# Side-chain substitutions in a minibinder against a Flavobacteriales helix-turn-helix protein

The surface covered by the binder spanned a helix and the neighbouring strands of its target, a helix-turn-helix type 11 domain-containing protein from Flavobacteriales. It combined a tryptophan and other nonpolar groups with several arginines and lysines. The binder was a helical miniprotein of 93 residues. All structures and binding changes described here were predicted by computation, and none was measured.

Target sequence: MKTTSYLAHESVKPHKERVHTKIIRGLRKIKKGTFEDIANACGLKDQQVWKRLSELKRQDKIIEDGIRICDDSGRPRTIWKIID

Starting binder sequence: MRELDIIFEELESSLSNLDPTYVMEVRLAYRLIRNNKLTNEEIARIIQGIIDIVEEIIPLAADDDDDDSDDDLDNAFQRFLERLKRIKRALVQ

Predicted starting complex, target first:
Amino acid sequence: MKTTSYLAHESVKPHKERVHTKIIRGLRKIKKGTFEDIANACGLKDQQVWKRLSELKRQDKIIEDGIRICDDSGRPRTIWKIID
Amino acid sequence: MRELDIIFEELESSLSNLDPTYVMEVRLAYRLIRNNKLTNEEIARIIQGIIDIVEEIIPLAADDDDDDSDDDLDNAFQRFLERLKRIKRALVQ
């Protein structure tokens, strides 16, 4: 067994992977939502979530499920859901 | 209007790998400008709408994580913002 920093490095996940895990967990609770809905469900800031969603899409873990118009901004937002 | 064509093409390309909803808004704005005879004031209002979008994106694009694939993303949107503001100023003069 390795006893050096290599072992410590393998046991520590990058910040982005921890955020991915929180996003998946939060999205499972709400079933689907915008990046703002997901951030709220996860207790994260919007900017902590937004770029991570495109990463999760590229990994085939989430997919677009429509568009909602946000009442506050009048701006369309992508609705995301988990693939299976 | 050549500079505007270039900016919209580049902005759409930058957004295509991020969030498709912003691509839709940019395309709609561009189609409105291209397919209608608009006054300079009307075009400036549409450009202000795109400026507002880019200003919303900049804090979302800011990233404290060490990800080589995303370096300079907020800088790219800052440059888009500067170019859009310059064009808007030219339209209202």

Each round altered the baseline, meaning the best binder found up to that point. Substituted residues always belong to the binder, and the partners they contact belong to the target.

## Polar contacts and the loop before helix 2

Round 1 tested Glu56→Asp in binder helix 3, where the glutamate formed salt bridges with target Arg75 and Arg77. The predicted outlook for binding was neutral. Aspartate only grazed Arg75, and binder Leu60 lost contact with target Gln47. The shorter acid apparently could not reach the arginines, but those salt bridges seemed dispensable in this design.

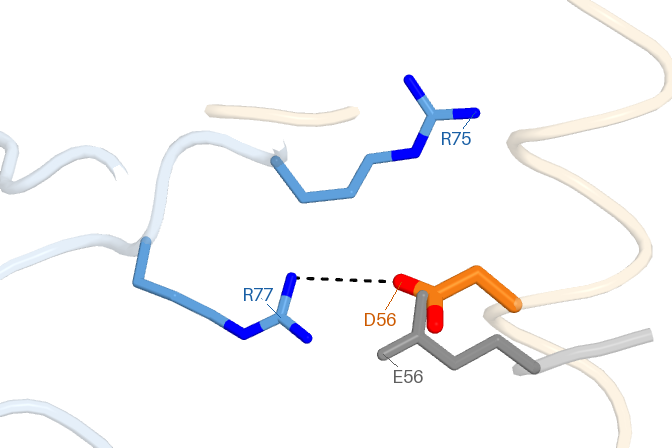
Glu56→Asp beside target Arg75 and Arg77, with the old side chain in gray, the new one in orange and target residues in blue. Throughout, dashed lines are the polar contacts of just the one model drawn; the text goes by what most predictions agree on, which may be fewer bonds.

Round 2 introduced Asp19→Glu in the loop before helix 2. The aspartate lay against target Trp50 and hydrogen-bonded to it and to Thr78. In the model, the change seemed to leave binding about the same. Glutamate kept the Trp50 packing and bonded to the side chain and backbone of Thr78, while binder Thr21 gained a bond to the Pro76 backbone. These additions may have offset the lost hydrogen bond to Trp50.

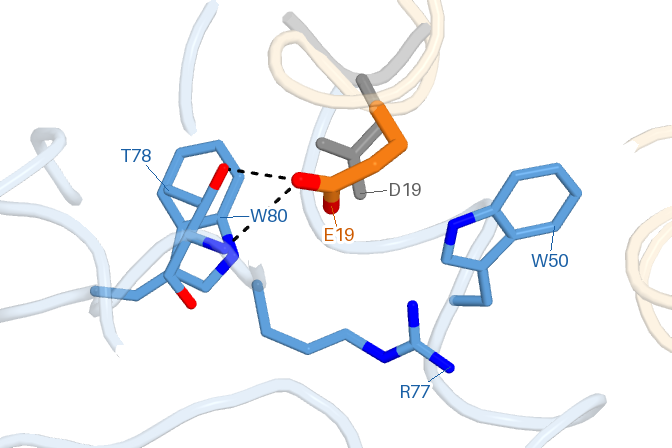
Asp19→Glu with target Trp50, Arg77, Thr78 and Trp80.

Round 3 made Asn17→Lys at a loop position that only brushed target Ser54 and Arg58. Following this substitution, the target was predicted to be bound about as well as by the baseline. Lys17 hydrogen-bonded to Arg58 through its backbone, an interaction that needs no particular side chain.

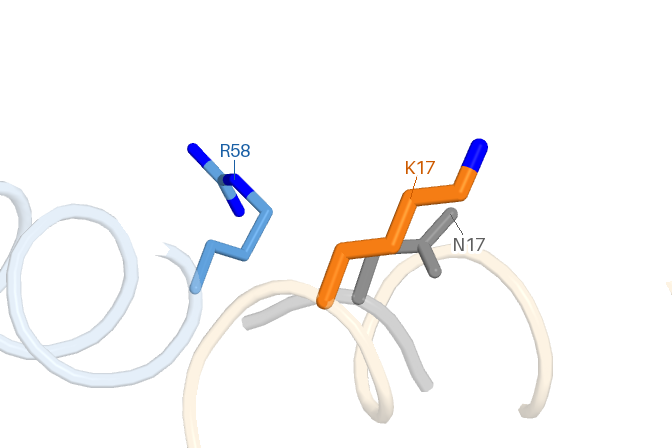
Asn17→Lys next to target Arg58.

## Helix 3 and the surroundings of target Trp50

Round 4 combined Ile53→Leu + Leu60→Ser in helix 3. Ile53 had little contact with target Arg75, whereas Leu60 rested against Phe35, Asp46, Gln47 and Trp50. The computed outlook was negative, and the variant could not be placed reliably on the target. A small, polar serine would leave the aromatic patch poorly covered, although the change at position 53 may also have contributed.

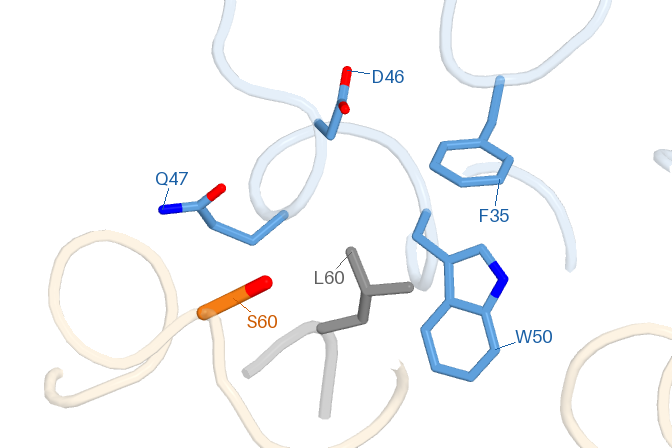
Leu60→Ser, overlaid on the baseline pose, with target Phe35, Asp46, Gln47 and Trp50.

Round 5 paired Asn17→Pro + Asp52→Phe. Both original residues were peripheral, Asn17 near target Ser54 and Arg58, and Asp52 near Arg75. The pair appeared to make little difference to modelled binding. Pro17 made a backbone hydrogen bond to Arg58, as lysine had, and Phe52 found no consistent partner. Neither side chain seemed to matter much to the interface.

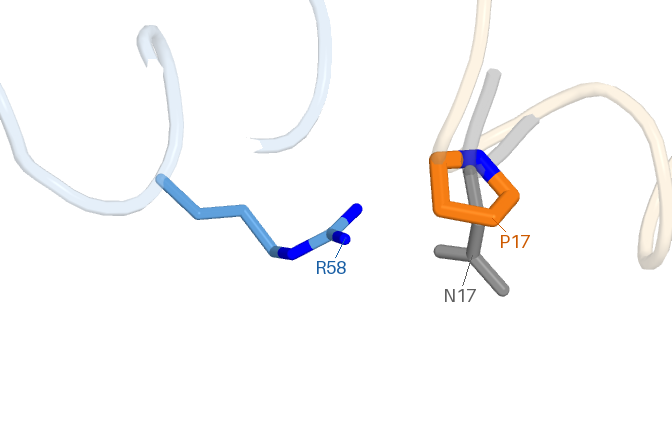
Asn17→Pro next to target Arg58.

Round 6 tested Asp19→Phe + Thr21→Asp. Asp19 bonded to target Trp50 and Thr78, while Thr21, in helix 2, packed against Pro76 and Arg77 and also bonded to Thr78. The target was expected to be bound less well than by the baseline, and no dependable pose emerged. Phenylalanine cannot replace the hydrogen bonds of a carboxylate, and a charge at position 21 may be costly to bury. Either could explain the decline.

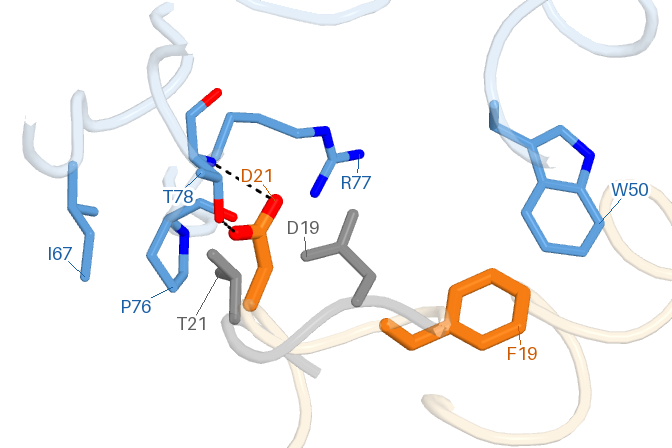
Thr21→Asp and Asp19→Phe with target Trp50, Ile67, Pro76, Arg77 and Thr78.

Round 7 applied Asp52→Phe + Ala61→Leu in helix 3. Asp52 lay at the margin of target Arg75, and Ala61 made a backbone hydrogen bond to Lys51. The predicted outlook was positive, and this variant became the baseline. Leu61 packed against Trp50 and Lys51, while Phe52 remained marginal. Binder Asp66 gained a salt bridge to target Arg52, although Met24 lost contact with Ile67 and Leu60 with Gln47. Extra nonpolar coverage of Trp50 was a plausible reason, but the leucine was never tested alone.

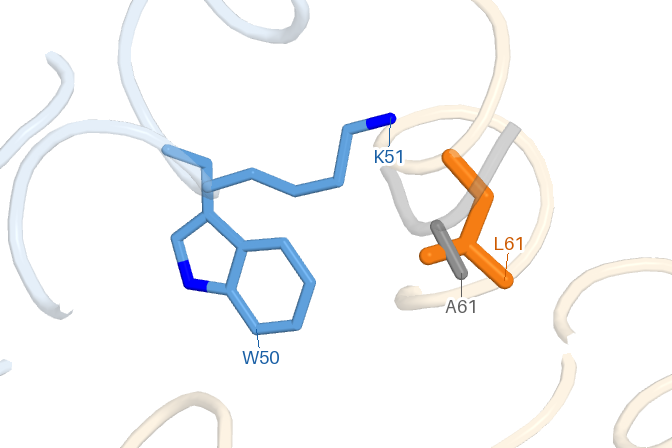
Ala61→Leu with target Trp50 and Lys51.

Round 8 introduced Leu60→Ser + Asp70→Glu. Leu60 now covered target Phe35, Asp46 and Trp50, and the loop residue Asp70 scarcely reached Lys51. The pair seemed to hurt predicted binding severely, leaving no credible pose. Because the other substitution was conservative and peripheral, this second decline with Ser60 strengthened the inference that the patch needed a sizeable hydrophobic residue.

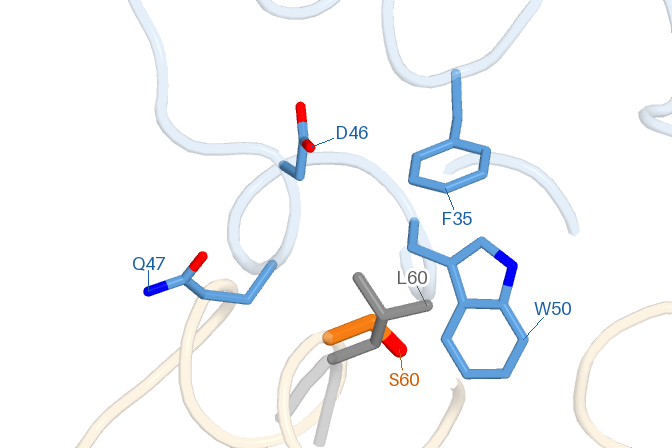
Leu60→Ser, superimposed on the baseline pose, with target Phe35, Asp46, Gln47 and Trp50.

Round 9 combined Leu18→Val + Ile53→Val. Leu18 leaned on target Trp50 from the loop, and Ile53 in this baseline lay against Arg75. The model predicted weaker binding than for the baseline and could not settle on a pose. Each substitution removed a carbon from a packing side chain, which may have loosened the interface or the binder's own fold.

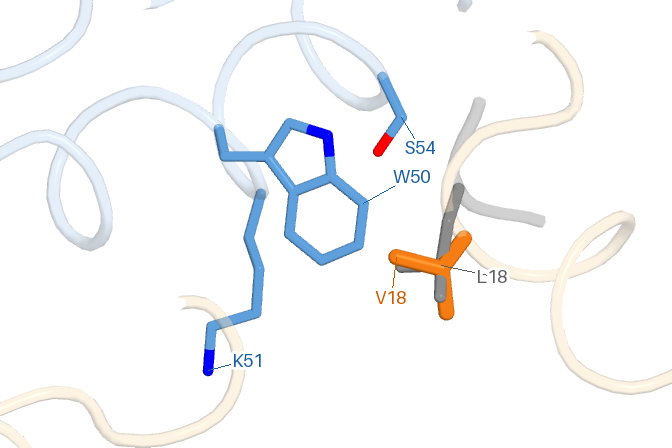
Leu18→Val with target Trp50, Lys51 and Ser54.

## Helix 2 and the target's strands

Round 10 tested Leu18→Ala + Glu25→Tyr. Leu18 contacted target Trp50, while Glu25 in helix 2 formed a salt bridge with Arg75 and packed against Pro76. The computed outlook was strongly negative, with no reliable placement of the binder. The result was consistent with a need for bulk at position 18, since alanine is smaller still than valine, but the effect of the tyrosine could not be separated.

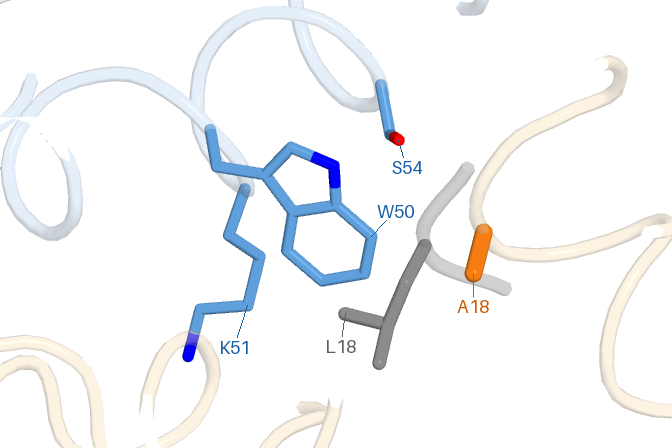
Leu18→Ala with target Trp50, Lys51 and Ser54.

Round 11 paired Glu25→Asp + Leu60→Glu, altering the partner of target Arg75 and Pro76 together with the residue covering Phe35, Asp46 and Trp50. Modelled binding appeared far weaker, and the pose was again uncertain. Glu60 would put a negative charge against aromatic rings and close to target Asp46, a probable mismatch. The shorter acid at position 25 may have added to the loss.

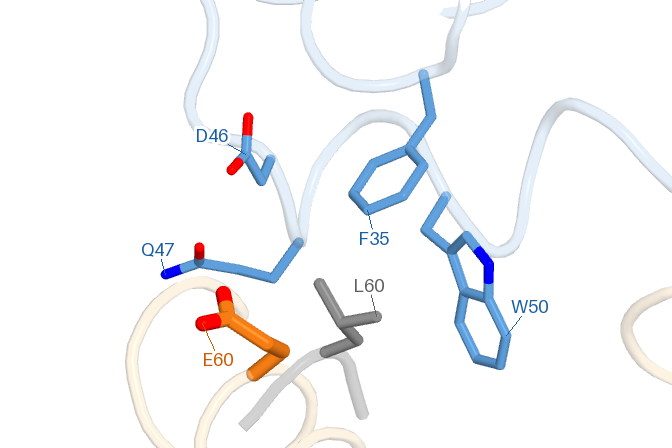
Leu60→Glu, laid over the baseline pose, with target Phe35, Asp46, Gln47 and Trp50.

Round 12 made Thr21→Ala + Gly49→Gln. Thr21 touched target Pro76 and hydrogen-bonded to Thr78, and Gly49 in helix 3 bonded through its backbone to Arg75. The target was predicted to be bound far better than by the baseline, and both substitutions were carried forward.

Ala21 nestled against Pro76, Arg77 and Thr78, with a backbone hydrogen bond to Thr78. Binder Pro20 gained packing against Thr78 and Trp80, and Met24 regained Ile67. Gln49 hardly reached Arg75, and Ile53 lost contact with it. The smaller alanine may have let helix 2 sit closer to the strands, and replacing glycine may have steadied helix 3. Their shares of the gain remained unresolved.

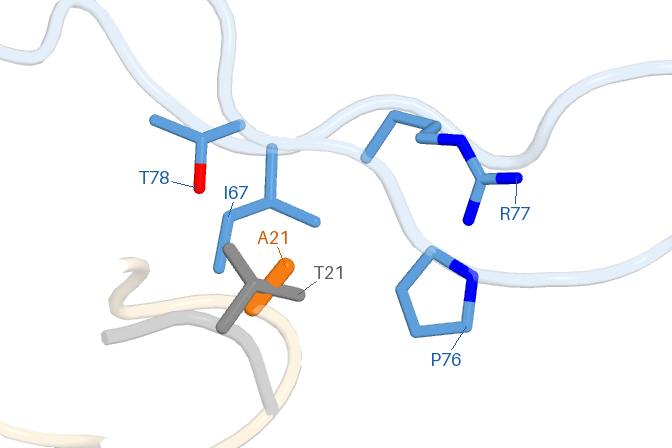
Thr21→Ala with target Ile67, Pro76, Arg77 and Thr78.

Round 13 introduced Pro20→Phe at the start of helix 2, where proline contacted target Glu64, Thr78 and Trp80. The predicted outlook was neutral. Phe20 merely skimmed Thr78, and binder Asp65 gained a hydrogen bond to target Gln48. The contacts did not clearly explain why losing the proline's packing cost so little.

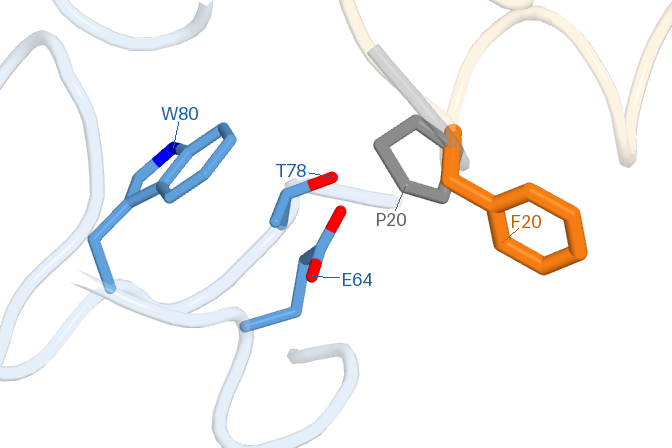
Pro20→Phe with target Glu64, Thr78 and Trp80.

Round 14 combined Asp19→Ala + Glu25→Asp. Asp19 linked target Trp50 and Thr78 through hydrogen bonds, and Glu25 engaged Arg75 and Pro76. The pair seemed to weaken predicted binding greatly. Ala19 and Asp25 retained only glancing contacts. Binder Tyr22 left Trp50 for Pro76, Met24 lost Ile67, and Asn17 lost its bond to Arg58. New contacts from binder Ser16 to target Lys57 and from Ala21 to Ile67 apparently did not compensate. Removing the carboxylate at position 19 was a likely contributor, though shortening residue 25 could also have mattered.

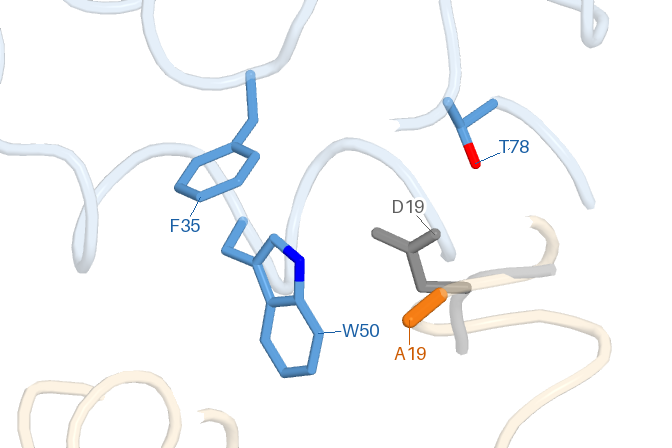
Asp19→Ala with target Phe35, Trp50 and Thr78.

Round 15 tested Glu25→Phe alone, replacing the residue that paired with target Arg75 and lay against Pro76. Following this substitution, the target was expected to be bound better than by the baseline, and the variant was adopted. Phe25 packed on Pro76 without the salt bridge. Binder Tyr22 gained packing against Pro76 and a hydrogen bond to Arg77, and Ala21 reached Ile67, while Met24 lost Pro76 and Leu61 lost Lys51. Aromatic rings pack well against proline, which probably outweighed the exposed charge pair. The decline with tyrosine in round 10 may therefore have reflected the accompanying Leu18→Ala or the extra hydroxyl.

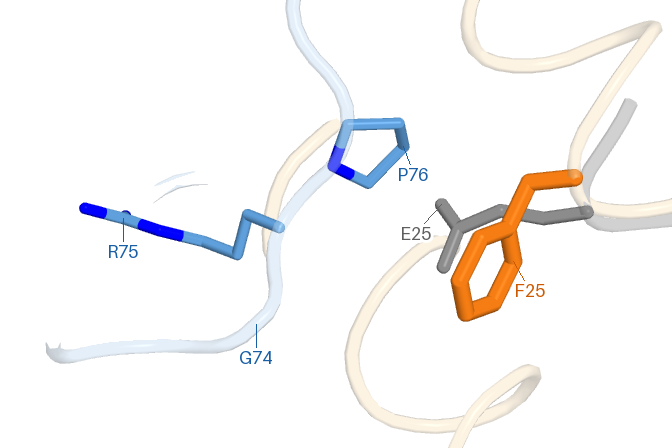
Glu25→Phe with target Gly74, Arg75 and Pro76.

Round 16 applied Phe25→Trp + Ile53→Met, both at residues then packed against target Pro76. The computed outlook was negative, and the baseline was kept. Trp25 contacted Arg75 and Pro76, but Met53 made no lasting contact. Binder Met24 regained Pro76, whereas Tyr22 lost its Pro76 and Arg77 interactions and Glu56 stopped packing against Arg75. The larger ring may have crowded its neighbours, or flexible methionine may have fitted less well than isoleucine.

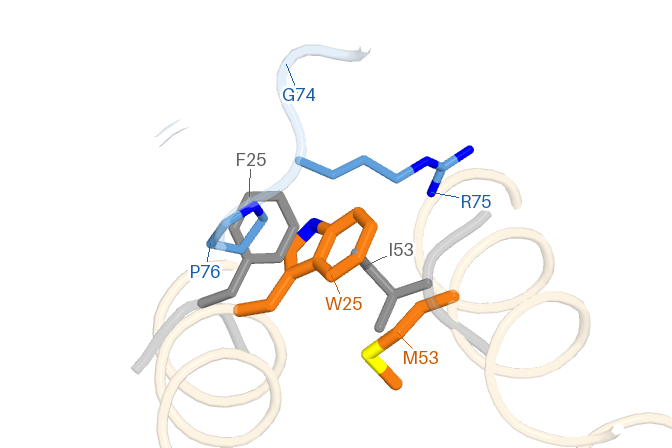
Phe25→Trp and Ile53→Met with target Gly74, Arg75 and Pro76.

## The interface as a whole

The best design came from round 15 and carried Thr21→Ala + Glu25→Phe + Gly49→Gln + Asp52→Phe + Ala61→Leu. It was predicted to bind far better than the starting design, with a confidently modelled interface.

Final binder sequence: MRELDIIFEELESSLSNLDPAYVMFVRLAYRLIRNNKLTNEEIARIIQQIIFIVEEIIPLLADDDDDDSDDDLDNAFQRFLERLKRIKRALVQ

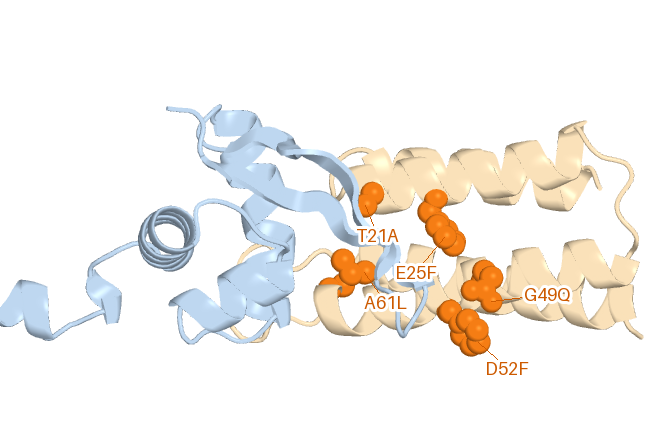
The final complex, with the target in pale blue, the binder in pale orange and side chains that differ from the start as orange spheres.

The predictions favored nonpolar coverage of two target sites. Trp50 was surrounded by binder Leu18, Tyr22, Ile57 and Leu60, with Leu60 also covering Phe35. Pro76 and the adjacent strands were met by a small Ala21, an aromatic Phe25, Tyr22 and Ile53. Between these sites, an acid at position 19, either aspartate or glutamate, supplied hydrogen bonding to target Thr78. Gln49, Phe52 and Leu61 arrived in favorable pairs but were not among the final design's main contacts, so their individual value remained uncertain.

At the rim, binder Glu56 paired with target Arg75 and Arg77, and Asp66 and Asp68 met a basic patch formed by Lys16, Lys51 and Arg52. The salt bridges from positions 25 and 56 appeared expendable, and positions 17 and 20 tolerated very different side chains. The predictions argued against polar or charged residues at position 60, smaller residues at 18, loss of the acid at 19, aspartate at 21 or 25, and replacement of Ile53, although each of these cautions came from paired substitutions.